The target is Replication factor C subunit 5 from Schistosoma.

Target sequence: MSVCVFEKLHQMKGKQKSLLFLFSVDLTDDGVKAIYQFASGDMRKSINLLQSTSMSSKTVDGPSVYACVAYPSPAEVRSLLDHVLNEPISTAYHNITTVKNLKGIALQDIITEIHPLIMRIDLPDAIRCDLLIALSDIENRMSQGASERLQLGAFVSAFTRAKIALESKIP

Starting minibinder sequence: MERFRRELERLLDEYLGDTAGLPAATRDRRRRLRRALRLRVRRGVEAAFRENPPEDEAGAEAVAERFLRVARRVLRAAQ

Folding the sequences together gives this model.
């Protein structure tokens, strides 16, 4: 799939003068995957995203595409999950707020990407159930117009409760 | 995919459907869990297809059945 998008971009380089920038773009394999993900297979969107990312980064790679669209990267999501499970509530809240403010990332997108990771980590099913309910409640409240700032507090609180429950079960 | 949605709703009704005589808090928790599991199925399938797109209908059904199995585990844990 990523090879197919890369091949199509190469085919277009010779056909239009407005696409001459493609000859100077340093595009990596994970950059192609990221562009495909956010452009949803639309070649016009792919070219626009590639051009926008190349204006702010020498190399168009996965991280640079994610930064360009202000979407949390897989590495950032994994780091956030580690923080909320291992840090005191106030430290976790501060770190997430700082990252969100610096990168323009929405809480909704963090929840969307952290959900599959909750499925994969080794948690007691009861604790996993409580986390899933809490995240669904947060998303529902935000869809009804609730403050993202307040829902960030609820997000950190849900993971803190899970952490406490896990610690009480360790012999 | 429509068969998968019907099967998920059947599971939700089996474990969570009889609310008669239950305390209000228990009914509320069941409603929230039902919403959470519907969301989880959508997100899980979307993530699985993004990571490793299935080549045919059988592959798509295998992915869906995996998420139904996880949903059943969660529903049992909620009892």
């Amino acid at each position: 799939m990523s090879v197919c998008v890369f091949e199509k971009l190469h085919q277009m380089k010779g056909k239009q003068k407005s696409l001459l920038f493609l000859f100077s773009v340093d595009l990596t394999d994970d950059g192609v995957k990221a562009i495909y993900q956010f452009a949803s297979g639309d070649m016009r969107k792919s070219i626009n995203l590639l051009q926008s990312t190349s204006m702010s980064s020498k190399t168009v790679d996965g991280p640079s595409v994610y930064a360009c669209v202000a979407y949390p990267s897989p590495a950032e999501v994994r780091s956030l999950l580690d923080h909320v499970l291992n840090e005191p509530i106030s430290t976790a809240y501060h770190n997430i707020t700082t990252v969100k403010n610096l990168k323009g990332i929405a809480l909704q997108d963090i929840i969307t990407e952290i959900h599959p990771l909750i499925m994969r980590i080794d948690l007691p099913d009861a604790i996993r159930c409580d986390l899933l309910i809490a995240l669904s409640d947060i998303e529902n409240r935000m869809s009804q117009g609730a403050s993202e700032r307040l829902q960030l507090g609820a997000f950190v609180s849900a993971f803190t409760r899970a952490k406490i429950a896990l610690e009480s079960k360790i012999p | 995919m429509e068969r998968f949605r019907r099967e998920l709703e059947r599971l939700l009704d089996e474990y969570l459907g009889d609310t008669a005589g239950l305390p209000a808090a228990t009914r509320d928790r069941r409603r929230r869990l039902r919403r959470a599991l519907r969301l989880r199925v959508r997100r899980g399938v979307e993530a699985a297809f993004r990571e490793n797109p299935p080549e045919d209908e059988a592959g798509a059904e295998a992915v869906a059945e995996r998420f139904l199995r996880v949903a059943r585990r969660v529903l049992r844990a909620a009892q």

Every structure and binding effect described here is computed, and none is measured.

## Variant 1: E2R

After E2R, the binder is predicted to bind about as before. The starting design has no reliably modelled position on the target, and the new arginine, in the binder's first helix, makes no lasting contact. The starting design remains the running best.

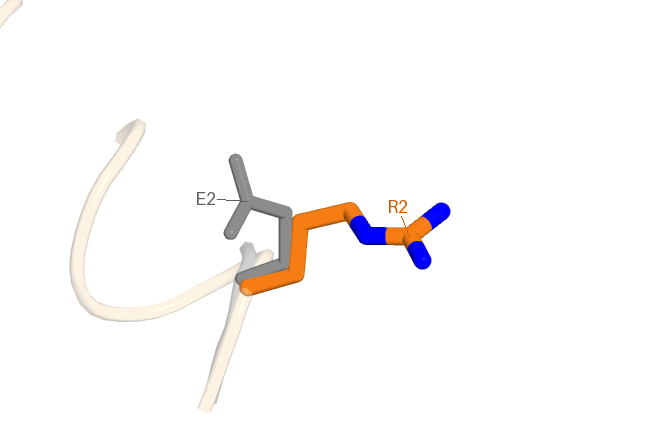
E2R, with the old binder overlaid on the new pose and no target residue near enough to draw; close-ups show old side chains in gray, new ones in orange and target residues in blue. In every panel, a dashed line is a polar contact in that particular model; the text follows the consensus of the predictions, so the two can differ.

## Variant 2: R40Q and R73E

In the R40Q, R73E variant, predicted recognition of the target is far better. A defined pose emerges, with Q40 in the binder's second helix resting against target H115, M119 and L132 and hydrogen bonding to the H115 backbone. This largely nonpolar patch plausibly suits a neutral side chain better than arginine. E73, in the third helix, sits near the like charge of target D125, which looks unhelpful. Both mutations enter the running best.

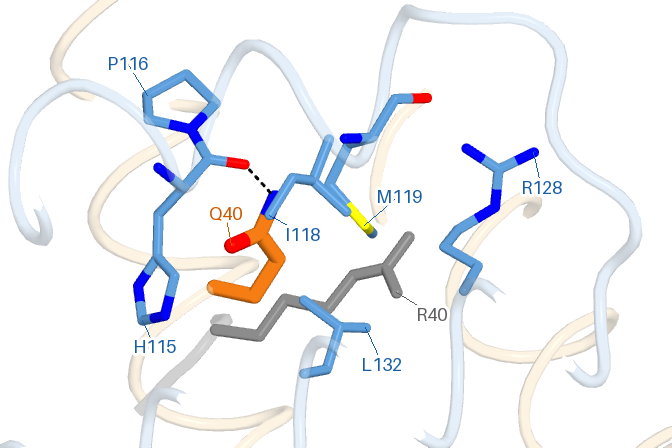
R40Q with target H115, M119, R128 and L132.

## Variant 3: R32W and Q40N

Under R32W and Q40N, the modelled affinity drops sharply, and the pose becomes uncertain. In the running best, binder R32 lies against target I133 and forms a salt bridge with D137, which tryptophan cannot do. Asparagine is one carbon shorter than glutamine and may fall short of the patch around target M119. Either change could be responsible, and neither is kept.

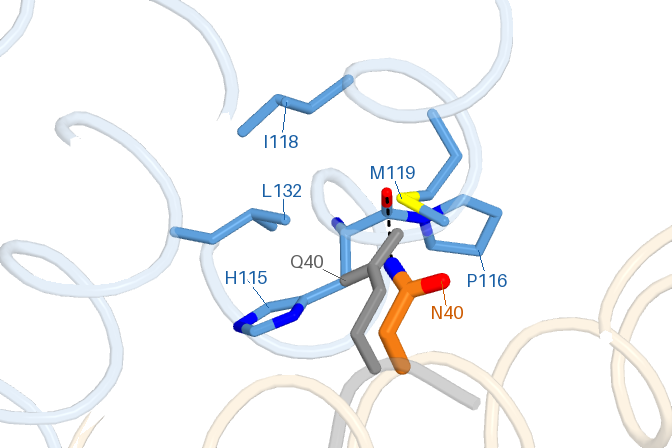
Q40N with target H115, M119 and L132.

## Variant 4: A71K

Against the target, the A71K variant is predicted to perform worse than the running best. Lysine reaches from the third helix to target M119, where alanine has no lasting contact. However, binder R32 loses its packing with target D137, and binder V74 with target L132. The added contact may come at the cost of the fit elsewhere, and A71 stays.

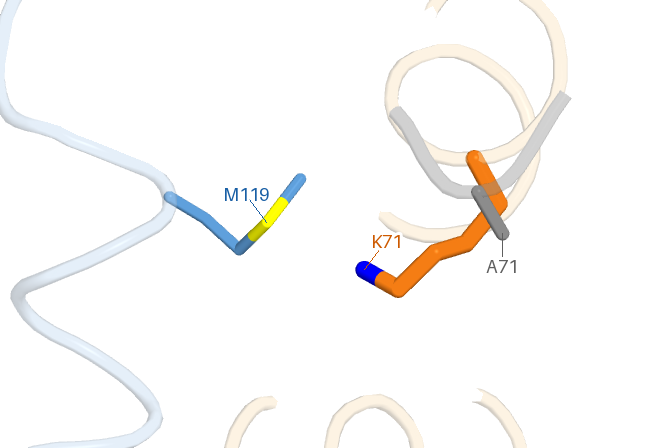
A71K with target M119.

## Variant 5: Q40I and A77F

Once Q40I and A77F are in the sequence, affinity is expected to be much lower. No reliable pose remains. Isoleucine branches close to the backbone and may fit poorly where Q40 meets target H115, M119 and L132, while phenylalanine may crowd the spot where A77 touches target D125. The effects cannot be separated, and both mutations are dropped.

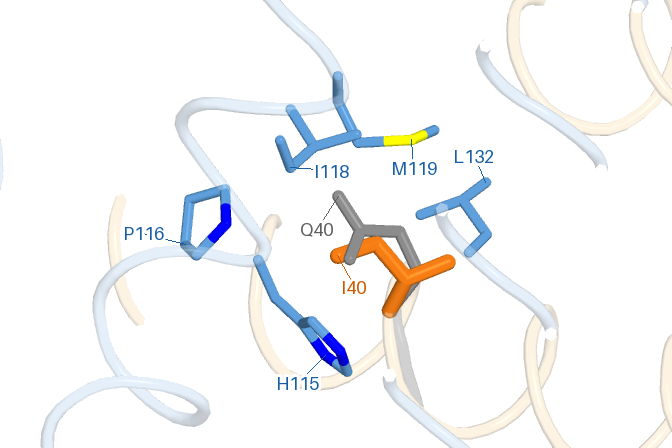
Q40I with target H115, M119 and L132.

## Variant 6: A36Y

The computed outcome of A36Y is a large loss of binding, with no dependable pose. Binder A36, in the second helix, sits directly against target L132. A methyl group lets helices approach closely, and a tyrosine ring probably holds them apart. Alanine is retained.

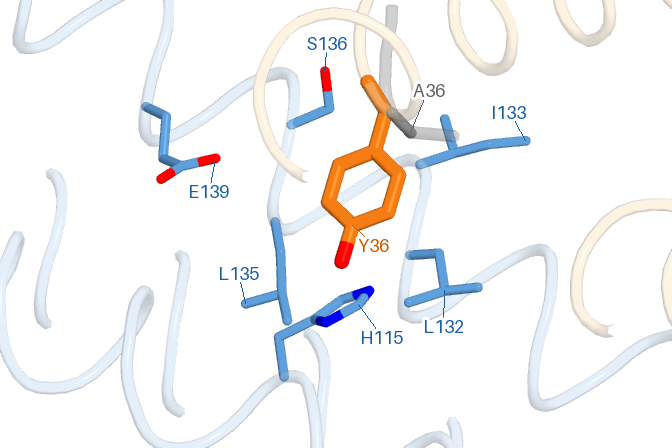
A36Y with target H115, L132, I133 and S136.

## Variant 7: R29L

After R29L, the binder is expected to bind far more loosely, and its placement is unresolved. Binder R29 does two jobs near the start of the second helix: it lies along target I133 and pairs its charge with D130. Leucine offers only a nonpolar surface, which suggests that the charge or reach of arginine matters. R29 stays.

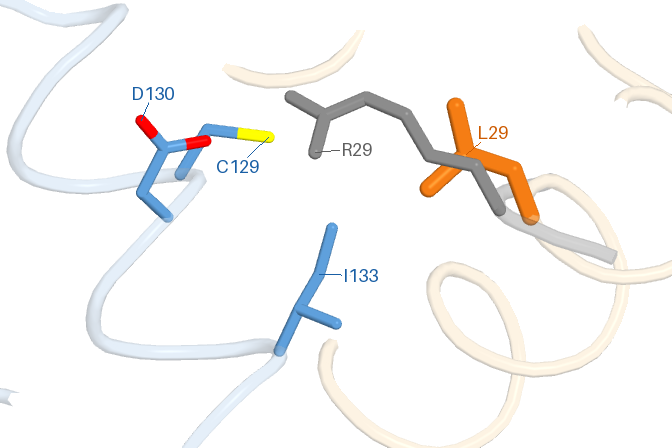
R29L with target C129, D130 and I133.

## Variant 8: L37A

In the L37A variant, modelled recognition of the target is poorer. Binder L37 only grazes target L132, and alanine loses that touch. The effects spread: binder A36 and L39 gain contacts, but Q40 and R43 lose hydrogen bonds to target H115, and R32 its packing with D137. Leucine may help seat the second helix, and it is kept.

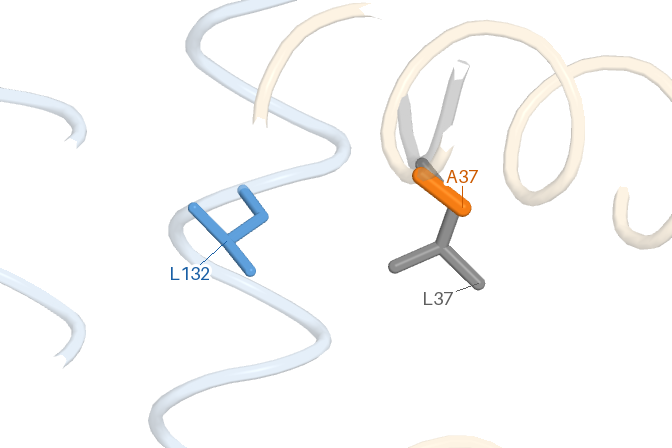
L37A with target L132.

## Variant 9: E73R

Under E73R, the predicted affinity moves upward. Arginine replaces the repulsion from target D125 with packing and a salt bridge. This apparently outweighs its nearness to positive target R128 and the lost packing between binder R32 and target D137. The variant becomes the running best. Because it restores the original R73, it also isolates R40Q as the source of the earlier gain.

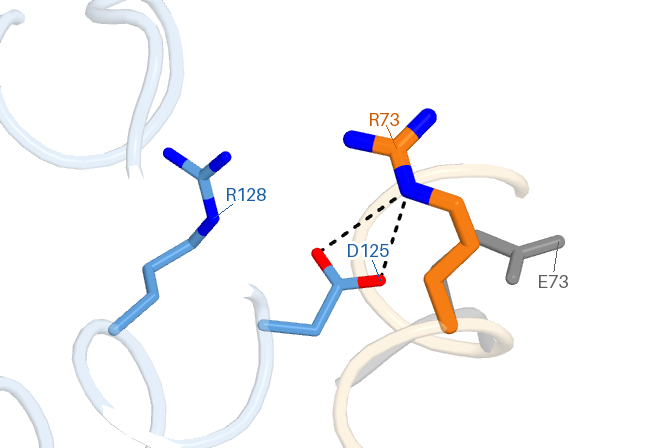
E73R with target D125 and R128.

## Variant 10: L37S and A71S

Against the target, the L37S, A71S variant is expected to perform worse than the running best. Binder L37 and A71 lightly brush target L132 and M119, respectively, and neither serine holds a contact. Binder Q40 also loses a hydrogen bond to target H115, and binder F67 slips off M119. The result echoes L37A, although A71S may contribute. Neither is adopted.

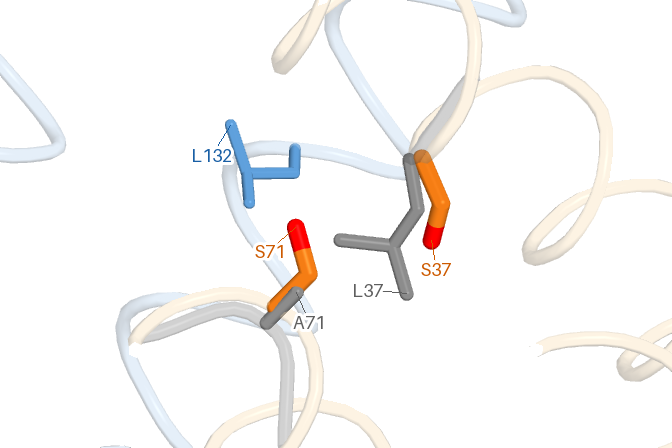
L37S and A71S with target L132.

## Variant 11: R43Y

Once R43Y is in the sequence, predicted affinity is higher. In the second helix, R43 hydrogen bonds to target T112 and H115 and forms a salt bridge with E139. Tyrosine lies against all three and hydrogen bonds to E139. Binder Q40 gives up its hydrogen bonds to H115, and binder L39 shifts from H115 to S136, while binder A36 gains contact with target I133 and a backbone hydrogen bond to S136. A snugger fit seems to outweigh the lost polar bonds, and Y43 joins the running best.

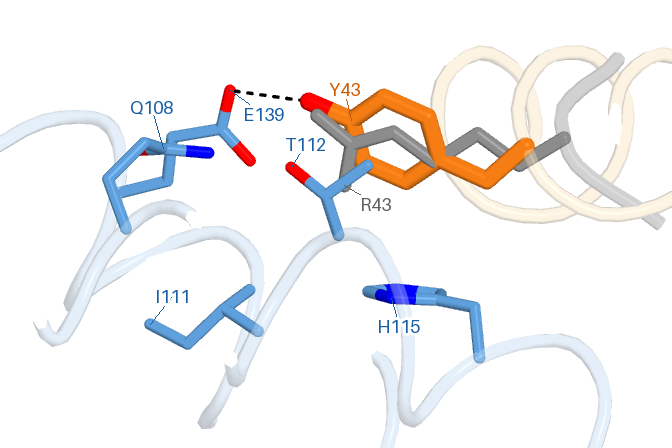
R43Y with target T112, H115 and E139.

## Variant 12: L33K

The predicted outcome of L33K is a severe loss of binding, leaving no trustworthy pose. Binder L33, in the second helix, covers target C129 and I133. Burying a charge against these nonpolar side chains is probably costly, so leucine stays.

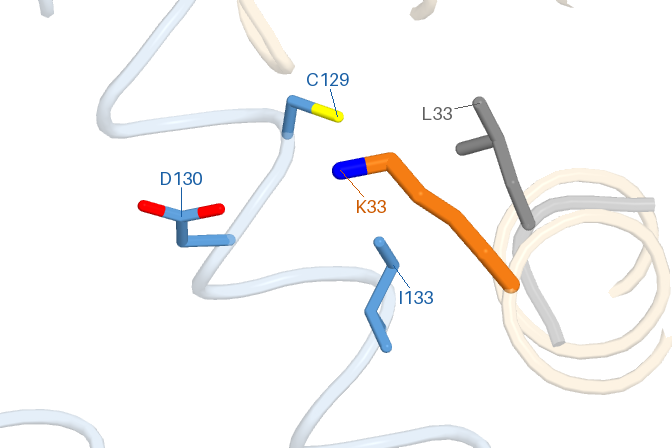
L33K with target C129, D130 and I133, the variant overlaid on the earlier design's pose.

## Variant 13: L33I

After L33I, the binder is predicted to bind more loosely. Isoleucine still meets target I133 but misses C129. Binder R29 also loses its contact with I133, although binder F67 regains target M119. Since the two isomers are similarly hydrophobic, shape appears to matter here too. L33 is retained.

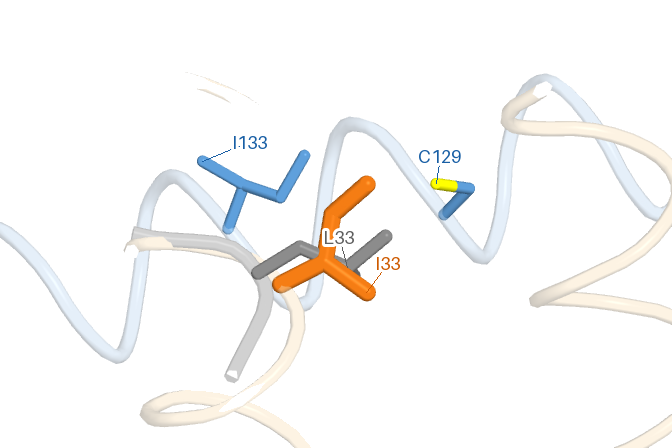
L33I with target C129 and I133.

## Variant 14: Y43L and V70A

In the Y43L, V70A variant, computed recognition of the target is essentially intact. L43 keeps contact with target T112 and H115 but loses E139, and A70, in the third helix, has less hold on target M119 than valine. Binder L39 and V74 pick up target H115 and L132, respectively, perhaps compensating. The tyrosine's hydrogen bond thus looks dispensable in this combination. The running best is unchanged.

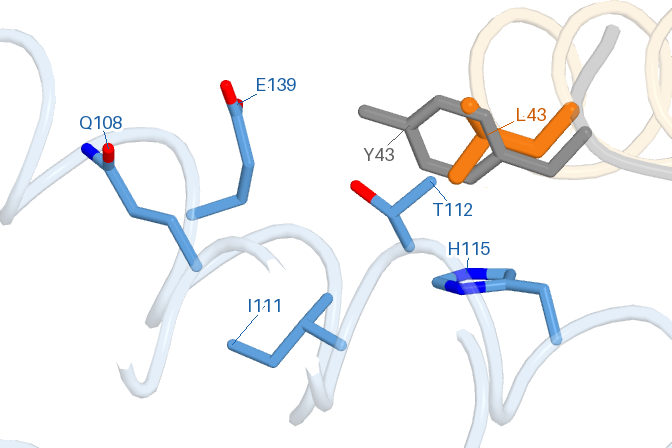
Y43L with target T112, H115 and E139.

## Variant 15: A36K and Y43R

Under A36K and Y43R, the modelled affinity falls steeply, and no clear pose survives. Y43R undoes an earlier gain, but designs with R43 can still dock. Suspicion therefore falls mainly on lysine, which brings length and charge where binder A36 nestles against target L132 and I133. This agrees with A36Y, though A36K is not tested alone. Both are discarded.

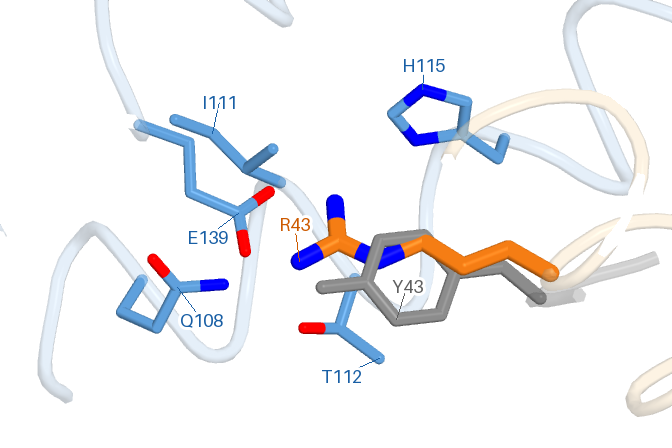
Y43R with target T112, H115 and E139, the variant overlaid on the earlier design's pose.

## Variant 16: E2R and Q40F

Against the target, the E2R, Q40F variant is predicted to perform better than the running best. F40 meets the same target residues as glutamine, H115, M119 and L132, but with a broad nonpolar ring. Binder F67 gains contact with target M119, and binder A77 with target A126. R2 still makes no lasting contact and changes little alone in the starting design, so F40 is the likelier cause. Both mutations are carried forward.

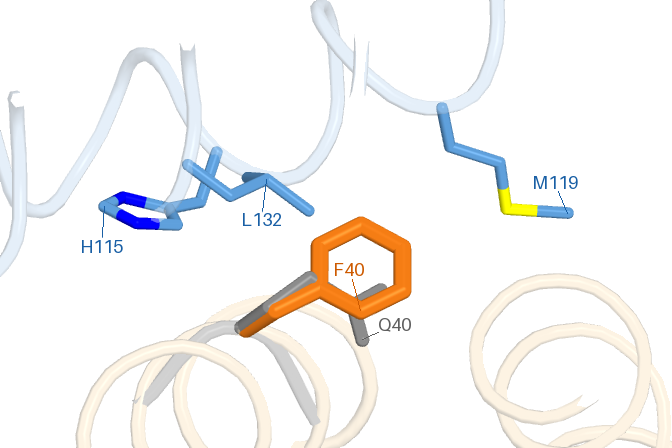
Q40F with target H115, M119 and L132.

## What the target favors

The best design overall carries E2R, R40F and R43Y. It has a confidently modelled interface and is predicted to bind far better than the start.

Final sequence: MRRFRRELERLLDEYLGDTAGLPAATRDRRRRLRRALRLFVRYGVEAAFRENPPEDEAGAEAVAERFLRVARRVLRAAQ

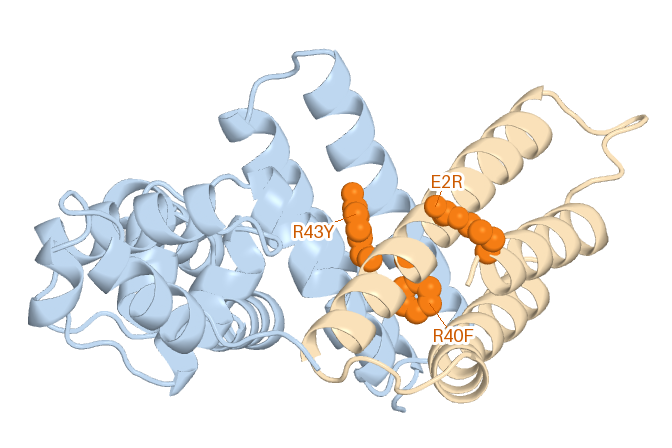
The final complex, with the target in pale blue, the binder in pale orange and side chains that differ from the start as orange spheres.

The predictions favor a binder whose second helix lays a well-fitted, mostly nonpolar face on the target's helices. That means leucine at 33 for target C129 and I133, a small alanine at 36 against L132, and a supporting leucine at 37. Position 40 does best with phenylalanine over target H115, M119 and L132. At 43, tyrosine is preferred to arginine, and leucine serves alongside V70A. From the third helix, binder F67 and V70 help cover target M119.

Around this core, the models favor arginines facing the target's acidic residues: binder R29 with D130 and R73 with D125. The final model also pairs binder R32 and R35 with target D137, and binder R50 with target E113, though these are not tested individually.

The predictions argue against bulk at binder position 36, lysine or isoleucine at 33, small residues at 37, arginine at 40, lysine at 71, leucine at 29 and a negative charge at 73.